The target is the bacterial ribonuclease VapC.

Target sequence: MRRAYVDSCVCIYWVEQEAPQSEAALRWLADNADAVLHVSPLVRLEVMVKPMRLHQIALIDAYELLLSRQTWLSINDAIFAHALDLRSQFGLKTPDALHLATAQHHGCNEIWTNDNRLKVAAGAMAVHVLATTDPSSP

Starting minibinder sequence: KVDTSNLSEEELEIRERRKENVLLAGELMIQREKRYGGASPEKIKFYSDLFSYRYDEVLPEFRDDFDDEFLRLFSEAKKKWDDLKKELQ

Computed backbone of the complex, before any changes:
């Protein structure tokens, strides 16, 4: 069974339209509908800050719809210790290290992301969601 | 229509996951359309392909498994895109 951890950038592509990334990511979700999707409190934190600060009710509602449908993974002291090791080894920023450590701790076999550093650190777990022409990535 | 009586517990779970993720994709598409609107040939082709895959190839197998709210939302989205295709002809 595919047990996929979905990082914040993929959630943003699904909810907020920035073509062509959003269209590619939604098509990819439909084509990979058999996966059990997992998120964490960190994903909610990262996607909700701006919509809440700017009172963008439509975006808040879309993120709540998305997140309420997923399996939620807890973050604990062991995950923080693992994230420290990942930061030391791969130079990941703290949010990315926590995403990967959470996915690994809870036995996810895939991590859905378009972040290049996270893909390198995740190795065989990494699944690139179809935004191969992401203008924010060199 | 589809006989599920011989499926394993894992196969039933995967089938349920597919239905939930198809519903999610449809609802996100409708929410994005409400916010952004408009049409382009690329956007209409994208949604037409997605609805054809789910409606014409997969959704008939699952039609009795989807609730009335999903079918209503999916129908509304399909009608909207069919109407936009006519405007572009």
């Amino acid at each position: 069974m595919r047990r996929a951890y979905v990082d914040s950038c993929v959630c943003i592509y699904w909810v907020e339209q920035e073509a062509p990334q959003s269209e590619a990511a939604l098509r990819w979700l439909a084509d990979n509908a058999d996966a059990v999707l997992h998120v964490s409190p960190l994903v909610r934190l990262e996607v909700m800050v701006k919509p809440m600060r700017l009172h963008q009710i439509a975006l808040i509602d879309a993120y709540e719809l998305l997140l309420s449908r997923q399996t939620w993974l807890s973050i604990n002291d062991a995950i923080f210790a693992h994230a420290l090791d990942l930061r030391s080894q791969f130079g990941l920023k703290t949010p990315d290290a926590l995403h990967l450590a959470t996915a690994q701790h809870h036995g996810c076999n895939e991590i859905w992301t378009n972040d290049n550093r996270l893909k390198v650190a995740a190795g065989a777990m990494a699944v690139h969601v179809l935004a191969t022409t992401d203008p924010s990535s060199p | 229509k589809v006989d599920t009586s011989n499926l394993s517990e894992e196969e039933l779970e995967i089938r349920e996951r597919r239905k939930e993720n198809v519903l999610l994709a449809g609802e996100l598409m409708i929410q994005r359309e409400k916010r952004y609107g408009g049409a382009s040939p690329e956007k209409i082709k994208f949604y037409s392909d997605l609805f054809s895959y789910r409606y014409d190839e997969v959704l008939p197998e699952f039609r009795d498994d989807f609730d009335d709210e999903f079918l209503r939302l999916f129908s509304e989205a399909k009608k909207k895109w069919d109407d936009l295709k006519k405007e572009l002809q």

All structures and binding effects described here are computed, so however reasonable they look, they are predictions and not measurements.

## Mutant 1: Y36H

The binder loop mutation Y36H is predicted to leave binding about the same. Tyr36 only grazes target Glu16, and histidine instead grazes target Glu18, so neither ring appears to contribute much. The starting design remains the reference, meaning the best design so far, on which each mutant is built and against which it is judged.

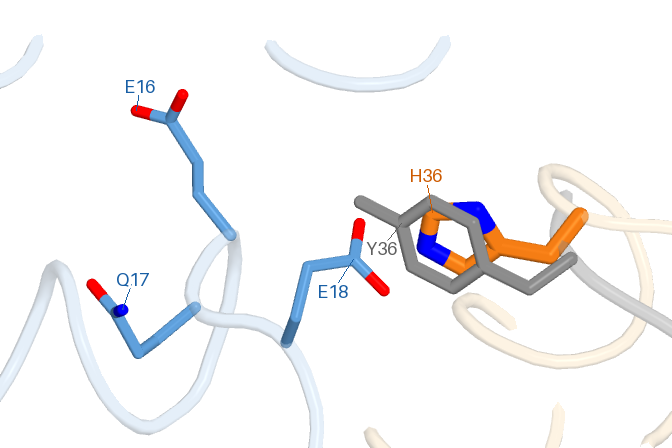
Y36H beside target Glu16, Gln17 and Glu18, with the old side chain gray, the new one orange and target residues blue. Dashes in these pictures mark polar contacts in a single prediction; only those that persist from model to model count as bonds in the text.

## Mutant 2: L23K and E27M

Together, L23K and E27M in the binder's first helix make no appreciable difference to predicted binding. Lys23 loses leucine's faint contact with target Arg69. Met27 still rests against target Leu65 but gives up glutamate's salt bridge to Arg69, while binder Leu28 gains target Leu66. The bridge may be dispensable, or its loss offset. Neither mutation is kept.

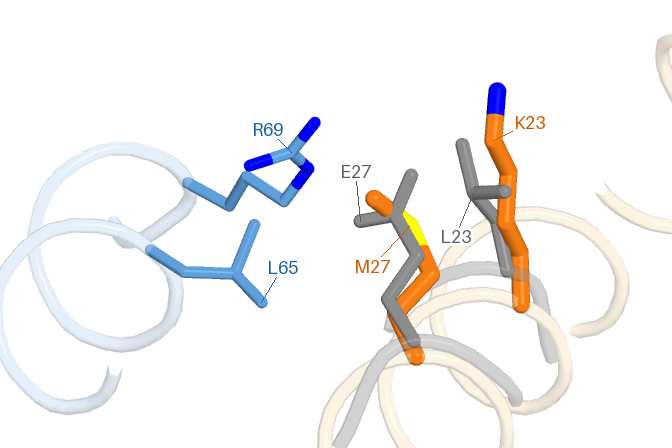
L23K and E27M near target Leu65 and Arg69.

## Mutant 3: L24I and R35Y

Combining L24I and R35Y is predicted to impair binding. In the reference's first helix, Leu24 lies against target Leu29 and Leu66, while Arg35 hydrogen-bonds to the backbone of target Val15 and leans on Ala58 and Leu59. The mutant cannot be placed reliably on the target, so its contacts are unknown, and the loss cannot be assigned to either mutation.

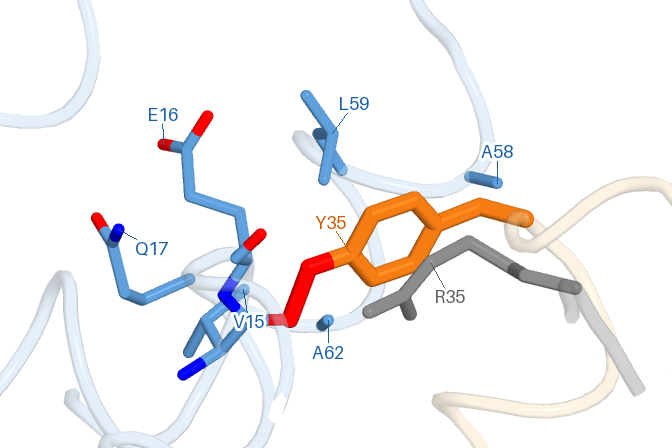
R35Y with target Val15, Ala58, Leu59 and their neighbors.

## Mutant 4: R35E

On its own, R35E is predicted to impair binding. Again no dependable bound structure emerges. Glutamate is shorter than arginine, carries the opposite charge and cannot donate a side-chain hydrogen bond to the backbone of target Val15, any of which could explain the result. The binder keeps Arg35.

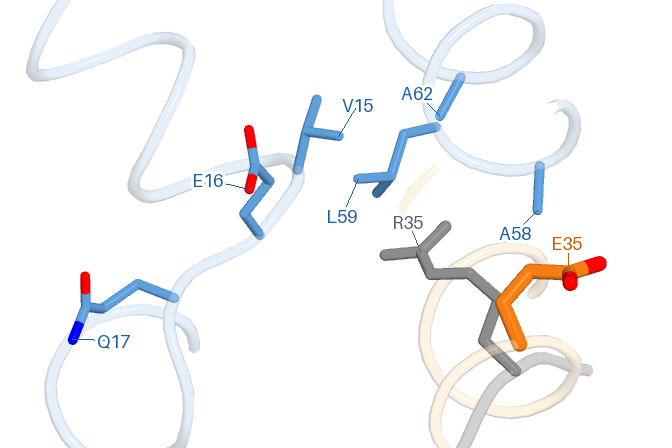
R35E among target residues including Val15, Glu16, Ala58 and Leu59.

## Mutant 5: Y36L

With Y36L, predicted binding is essentially unchanged. The loop loses its glancing contact with target Glu16, while binder Ile14 and Leu28 pick up target Met1 and Leu66, respectively. As with histidine, the result suggests that little depends on this side chain. The reference stays.

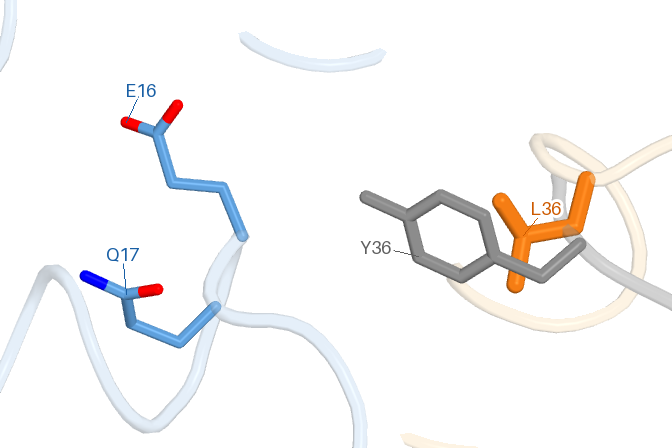
Y36L near target Glu16 and Gln17.

## Mutant 6: E13G and R32L

The first-helix pair E13G and R32L is predicted to impair binding severely. In the reference, Glu13 touches target Met1 and Arg32 hydrogen-bonds to target Ser22; the mutant has no trustworthy placement. Glycine may destabilize the helix, and a leucine side chain cannot form hydrogen bonds, but these effects are not separated here. Both mutations are dropped.

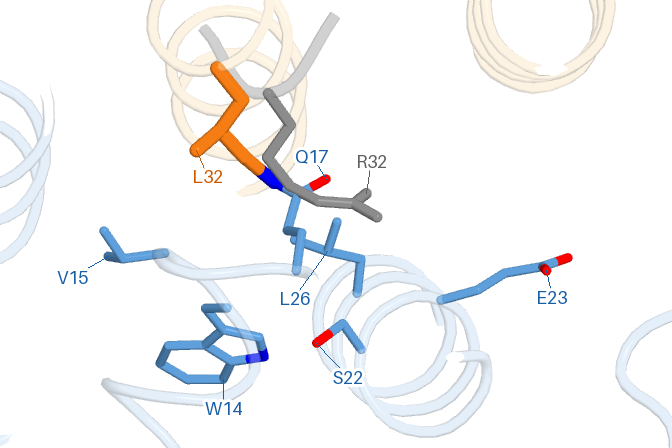
R32L with target Trp14, Gln17, Ser22 and nearby residues.

## Mutant 7: E27Q

E27Q has a neutral predicted effect. Glutamine preserves the contact with target Leu65 and replaces the salt bridge to target Arg69 with a hydrogen bond. A negative charge therefore seems unnecessary at binder position 27, although removing it is not enough to displace the reference.

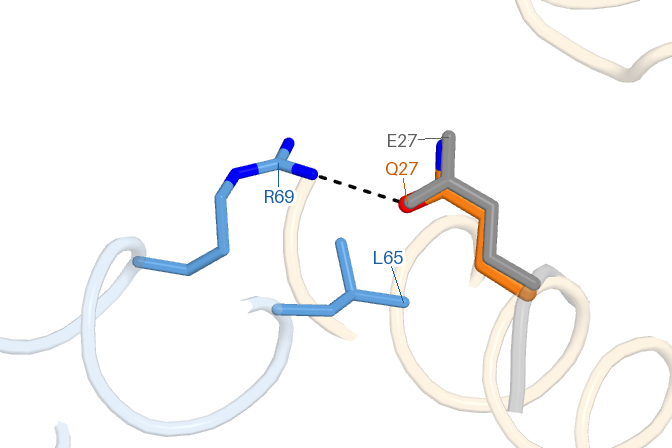
E27Q beside target Leu65 and Arg69.

## Mutant 8: A25L

A25L, in the first helix, is predicted to improve binding. Alanine scarcely reaches target Leu29, whereas leucine settles against both Leu29 and Ala30 on a target helix. The larger nonpolar side chain probably covers hydrophobic surface that alanine leaves open.

Neighboring contacts shift too. Binder Leu24 trades target Leu29 for Arg69, binder Leu28 meets target Leu66, and binder Arg32 gains a hydrogen bond to the backbone of target Tyr13. This mutant becomes the reference.

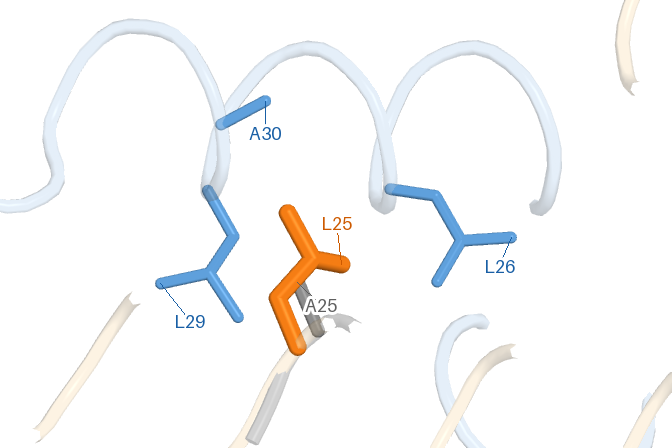
A25L with target Leu26, Leu29 and Ala30.

## Mutant 9: R18N

Predicted binding holds steady with R18N. In the first helix, Arg18 lies against target loop residues Ala33 and Asp34. Asparagine loses Asp34 but keeps Ala33, with which it forms a backbone-to-backbone hydrogen bond. Contacts around binder Leu28 and Arg32 also rearrange. The gains and losses apparently balance, and the mutation is not carried forward.

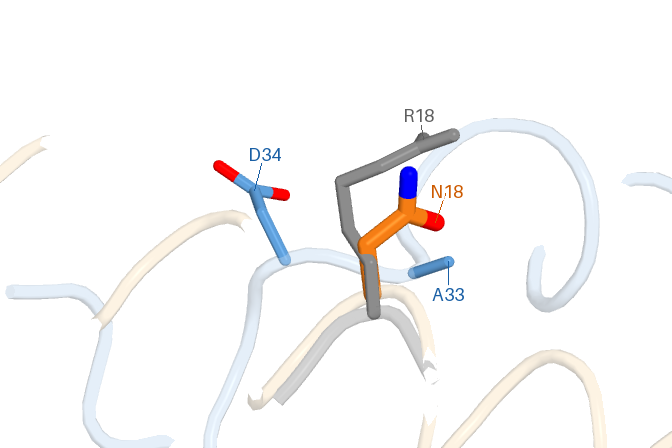
R18N next to target Ala33 and Asp34.

## Mutant 10: L28F

L28F is predicted to impair binding. Leucine at this first-helix position contacts target Leu66, and phenylalanine additionally reaches target Trp14, Val15, Leu26 and Leu29. Binder Tyr47 gains target Leu26, while binder Leu24 loses target Arg69. These contacts do not readily explain the decline, though the rigid ring may disturb the fit. Touching more residues need not mean fitting better, and Leu28 stays.

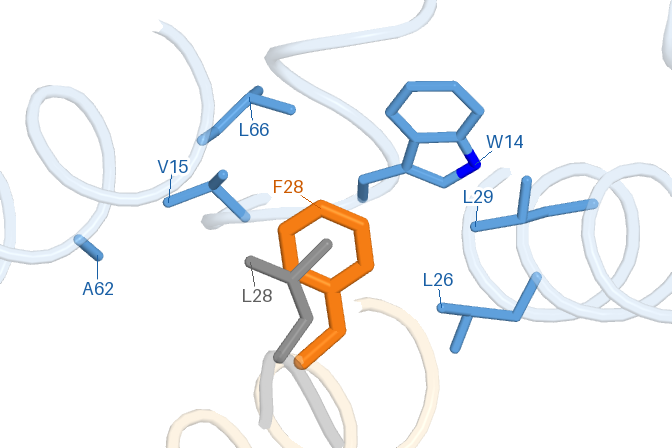
L28F among target Trp14, Val15, Leu26, Leu29, Ala62 and Leu66.

## Mutant 11: L28M and R32Q

Introducing L28M with R32Q is predicted to impair binding. Met28 contacts target Trp14 in place of Leu66. Binder Arg32 hydrogen-bonds to the backbone of target Tyr13, Trp14 and Gln17 and touches Leu26, whereas glutamine merely rests against Gln17. New contacts from binder Tyr47 to target Gln17 and Leu26 apparently do not compensate. The lost backbone bonds are a plausible cause, but methionine may contribute. Neither mutation is retained.

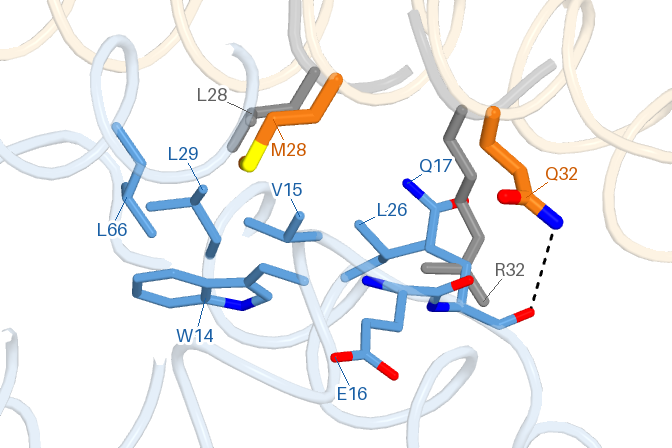
L28M and R32Q with target residues including Trp14, Gln17, Leu26 and Leu66.

## Mutant 12: L25V and R35E

Made together, L25V and R35E are predicted to impair binding. The shorter Val25 keeps target Leu29 but loses Ala30. Glu35 touches target Ala58 and lacks arginine's hydrogen bond to the target Val15 backbone. Binder Glu13, Leu28 and Arg32 also lose contacts. Since R35E alone is unfavorable in the starting design, valine's share is uncertain. The reference stands.

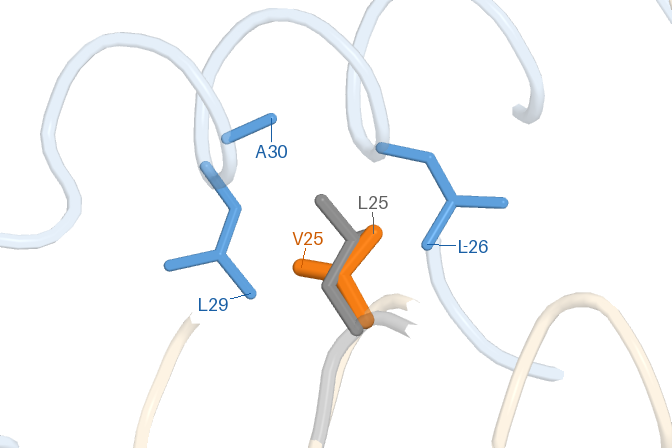
L25V beside target Leu26, Leu29 and Ala30.

## Mutant 13: F46K

In the binder's second helix, F46K is predicted to impair binding. Phenylalanine lies across target Glu23 and Leu26, while lysine retains only Glu23. Binder Leu28 also moves from target Leu66 to Trp14. Covering the nonpolar Leu26 seems more valuable than placing a positive charge near the glutamate, and Phe46 remains.

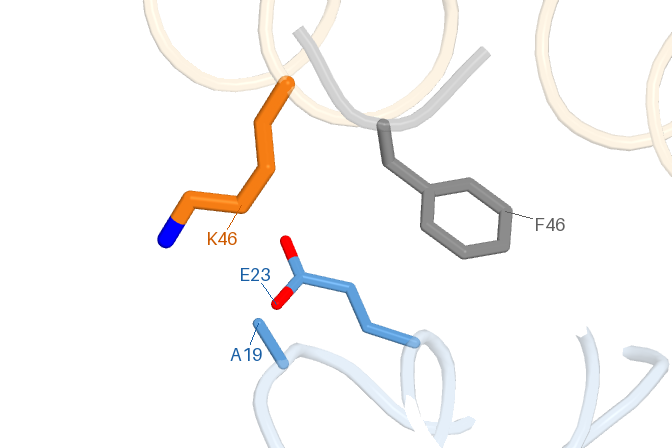
F46K near target Ala19 and Glu23, with the old binder superimposed on the new pose.

## Mutant 14: D49P

D49P is predicted to impair binding. Neither residue makes a lasting contact with the target, but position 49 lies in the second helix, where proline removes a backbone hydrogen-bond donor and can introduce a kink. Such distortion could explain the shifts elsewhere, including binder Leu24 losing target Arg69 and binder Leu28 losing target Leu66. The mutation is discarded.

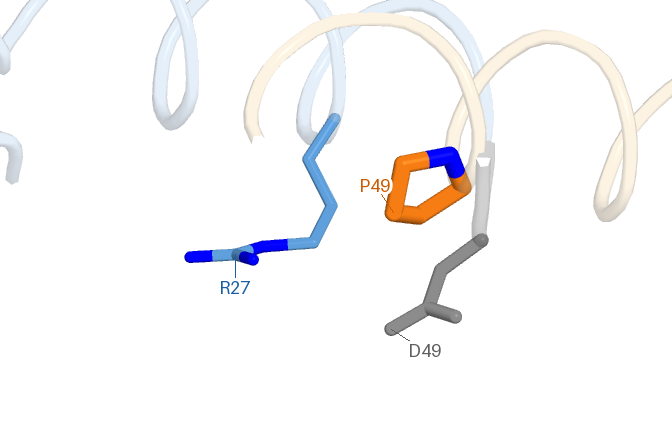
D49P with target Arg27.

## Mutant 15: L25I

The isomer swap L25I is predicted to impair binding. Isoleucine contacts target Leu29 and Ala30 just as leucine does. Elsewhere, binder Glu10 gains target Met1, but binder Leu24, Leu28 and Arg32 lose target Arg69, Leu66 and Tyr13, respectively, contacts that arrived with A25L. Branching next to the backbone may alter how the helix sits, suggesting that shape matters alongside hydrophobicity. Leu25 is kept.

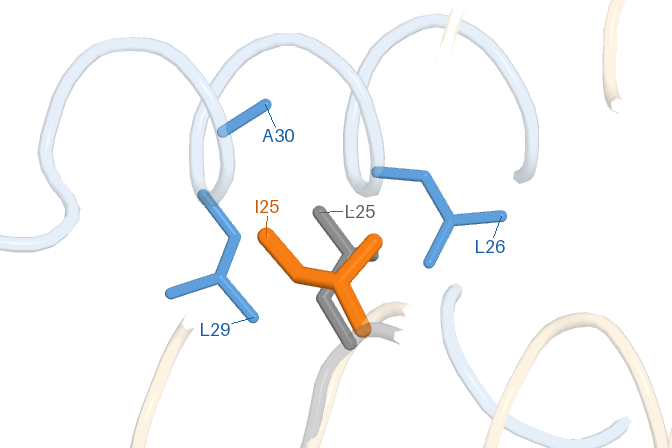
L25I against target Leu26, Leu29 and Ala30.

## Mutant 16: R17V

R17V, in the first helix, is predicted to improve binding. Arginine contacts target Asp34 and Val36, where a loop enters a strand. Valine keeps both and adds target Met1 and Ala35. A compact nonpolar side chain seems to nest in this largely hydrophobic patch better than a long, charged one, despite the nearby aspartate. The new reference carries A25L and R17V.

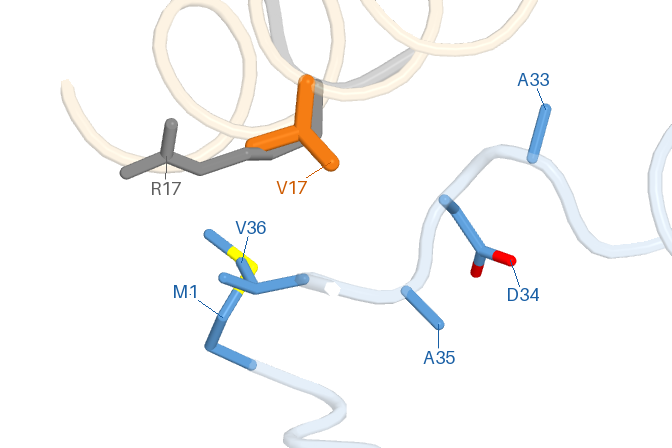
R17V with target Met1, Ala33, Asp34, Ala35 and Val36.

## Mutant 17: E27R

The charge reversal E27R leaves predicted binding much as it is. Position 27 loses its salt bridge to target Arg69 and lies against target Leu65 instead. Binder Leu24 also loses Arg69, but binder Glu20 takes over the bridge, which may explain why the reversal is tolerated. The reference does not change.

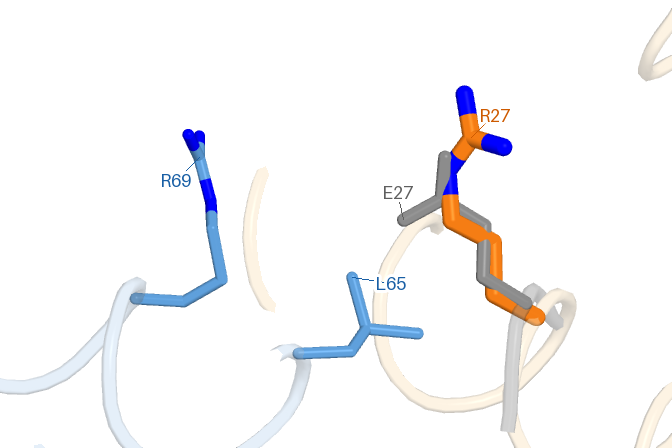
E27R near target Leu65 and Arg69.

## Mutant 18: L7F and E27L

Pairing L7F with E27L is predicted to improve binding greatly. Binder position 7 sits in a loop and has no persistent target contact with either side chain. Leu27 exchanges glutamate's salt bridge for close contact with target Leu65 and Arg69. Binder Glu20 now forms the bridge, binder Leu23 replaces Leu24 against Arg69, and binder Leu28 gains target Val15, although binder Arg32 loses its bond to target Tyr13.

Leucine may fit the surface formed by Leu65 and the nonpolar stem of Arg69 particularly well while Glu20 satisfies the charge. However, neither mutation is tested alone, so the credit belongs to the pair. Both enter the reference.

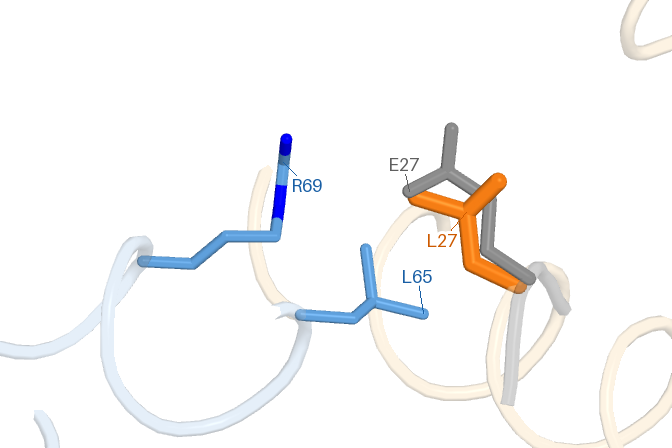
E27L beside target Leu65 and Arg69.

## Mutant 19: N6K

No real change in binding is predicted for N6K. Neither side chain at this binder loop position engages the target consistently. Elsewhere, binder Glu13 loses target Met1, and binder Gln31 exchanges a hydrogen bond to the target Ala58 backbone for contact with target Leu65. The mutation is not adopted.

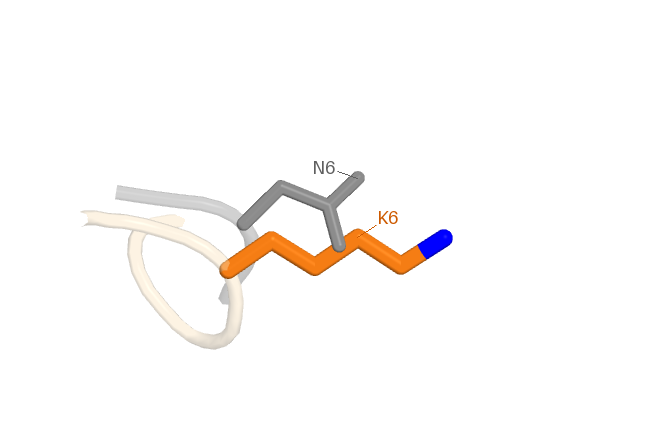
N6K, with no target residue close enough to be drawn.

## What VapC asks of a binder

The best design is mutant 18, which carries L7F, R17V, A25L and E27L and is predicted to bind far better than the starting design, with a confidently modelled interface.

Final sequence: KVDTSNFSEEELEIREVRKENVLLLGLLMIQREKRYGGASPEKIKFYSDLFSYRYDEVLPEFRDDFDDEFLRLFSEAKKKWDDLKKELQ

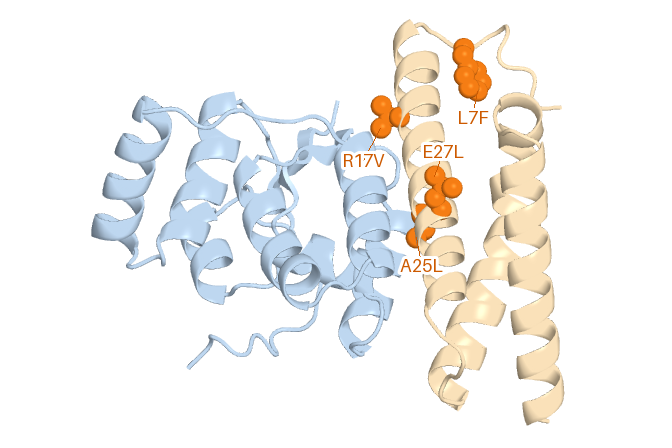
The final complex, with the target pale blue, the binder pale orange and the L7F, R17V, A25L and E27L side chains as orange spheres.

The predictions favor a first helix that presents well-fitted nonpolar side chains: a compact valine at 17 against target Met1 and Val36, leucine at 25 against target Leu26, Leu29 and Ala30, and leucine at 28 near target Val15. Leucine at 27, facing target Leu65 and Arg69, is favored in combination with binder Phe7. From the second helix, Phe46 supplies an aromatic cover for target Leu26.

Polar contacts flank this core. Binder Asn21 hydrogen-bonds to the target backbone at Ala33 and Ala35, and binder Glu20 pairs with target Arg69, though neither position is varied. Binder Arg32 and Arg35 reach the target backbone at Gln17 and Val15, and the predictions favor keeping these long hydrogen-bond donors, with more direct evidence for Arg35.

The predictions disfavor isoleucine at binder position 25, phenylalanine at 28, glutamate at 35, lysine at 46 and proline at 49, even though that last position makes no steady target contact. Positions 6, 18 and 36 tolerate the substitutions tried, without predicted benefit.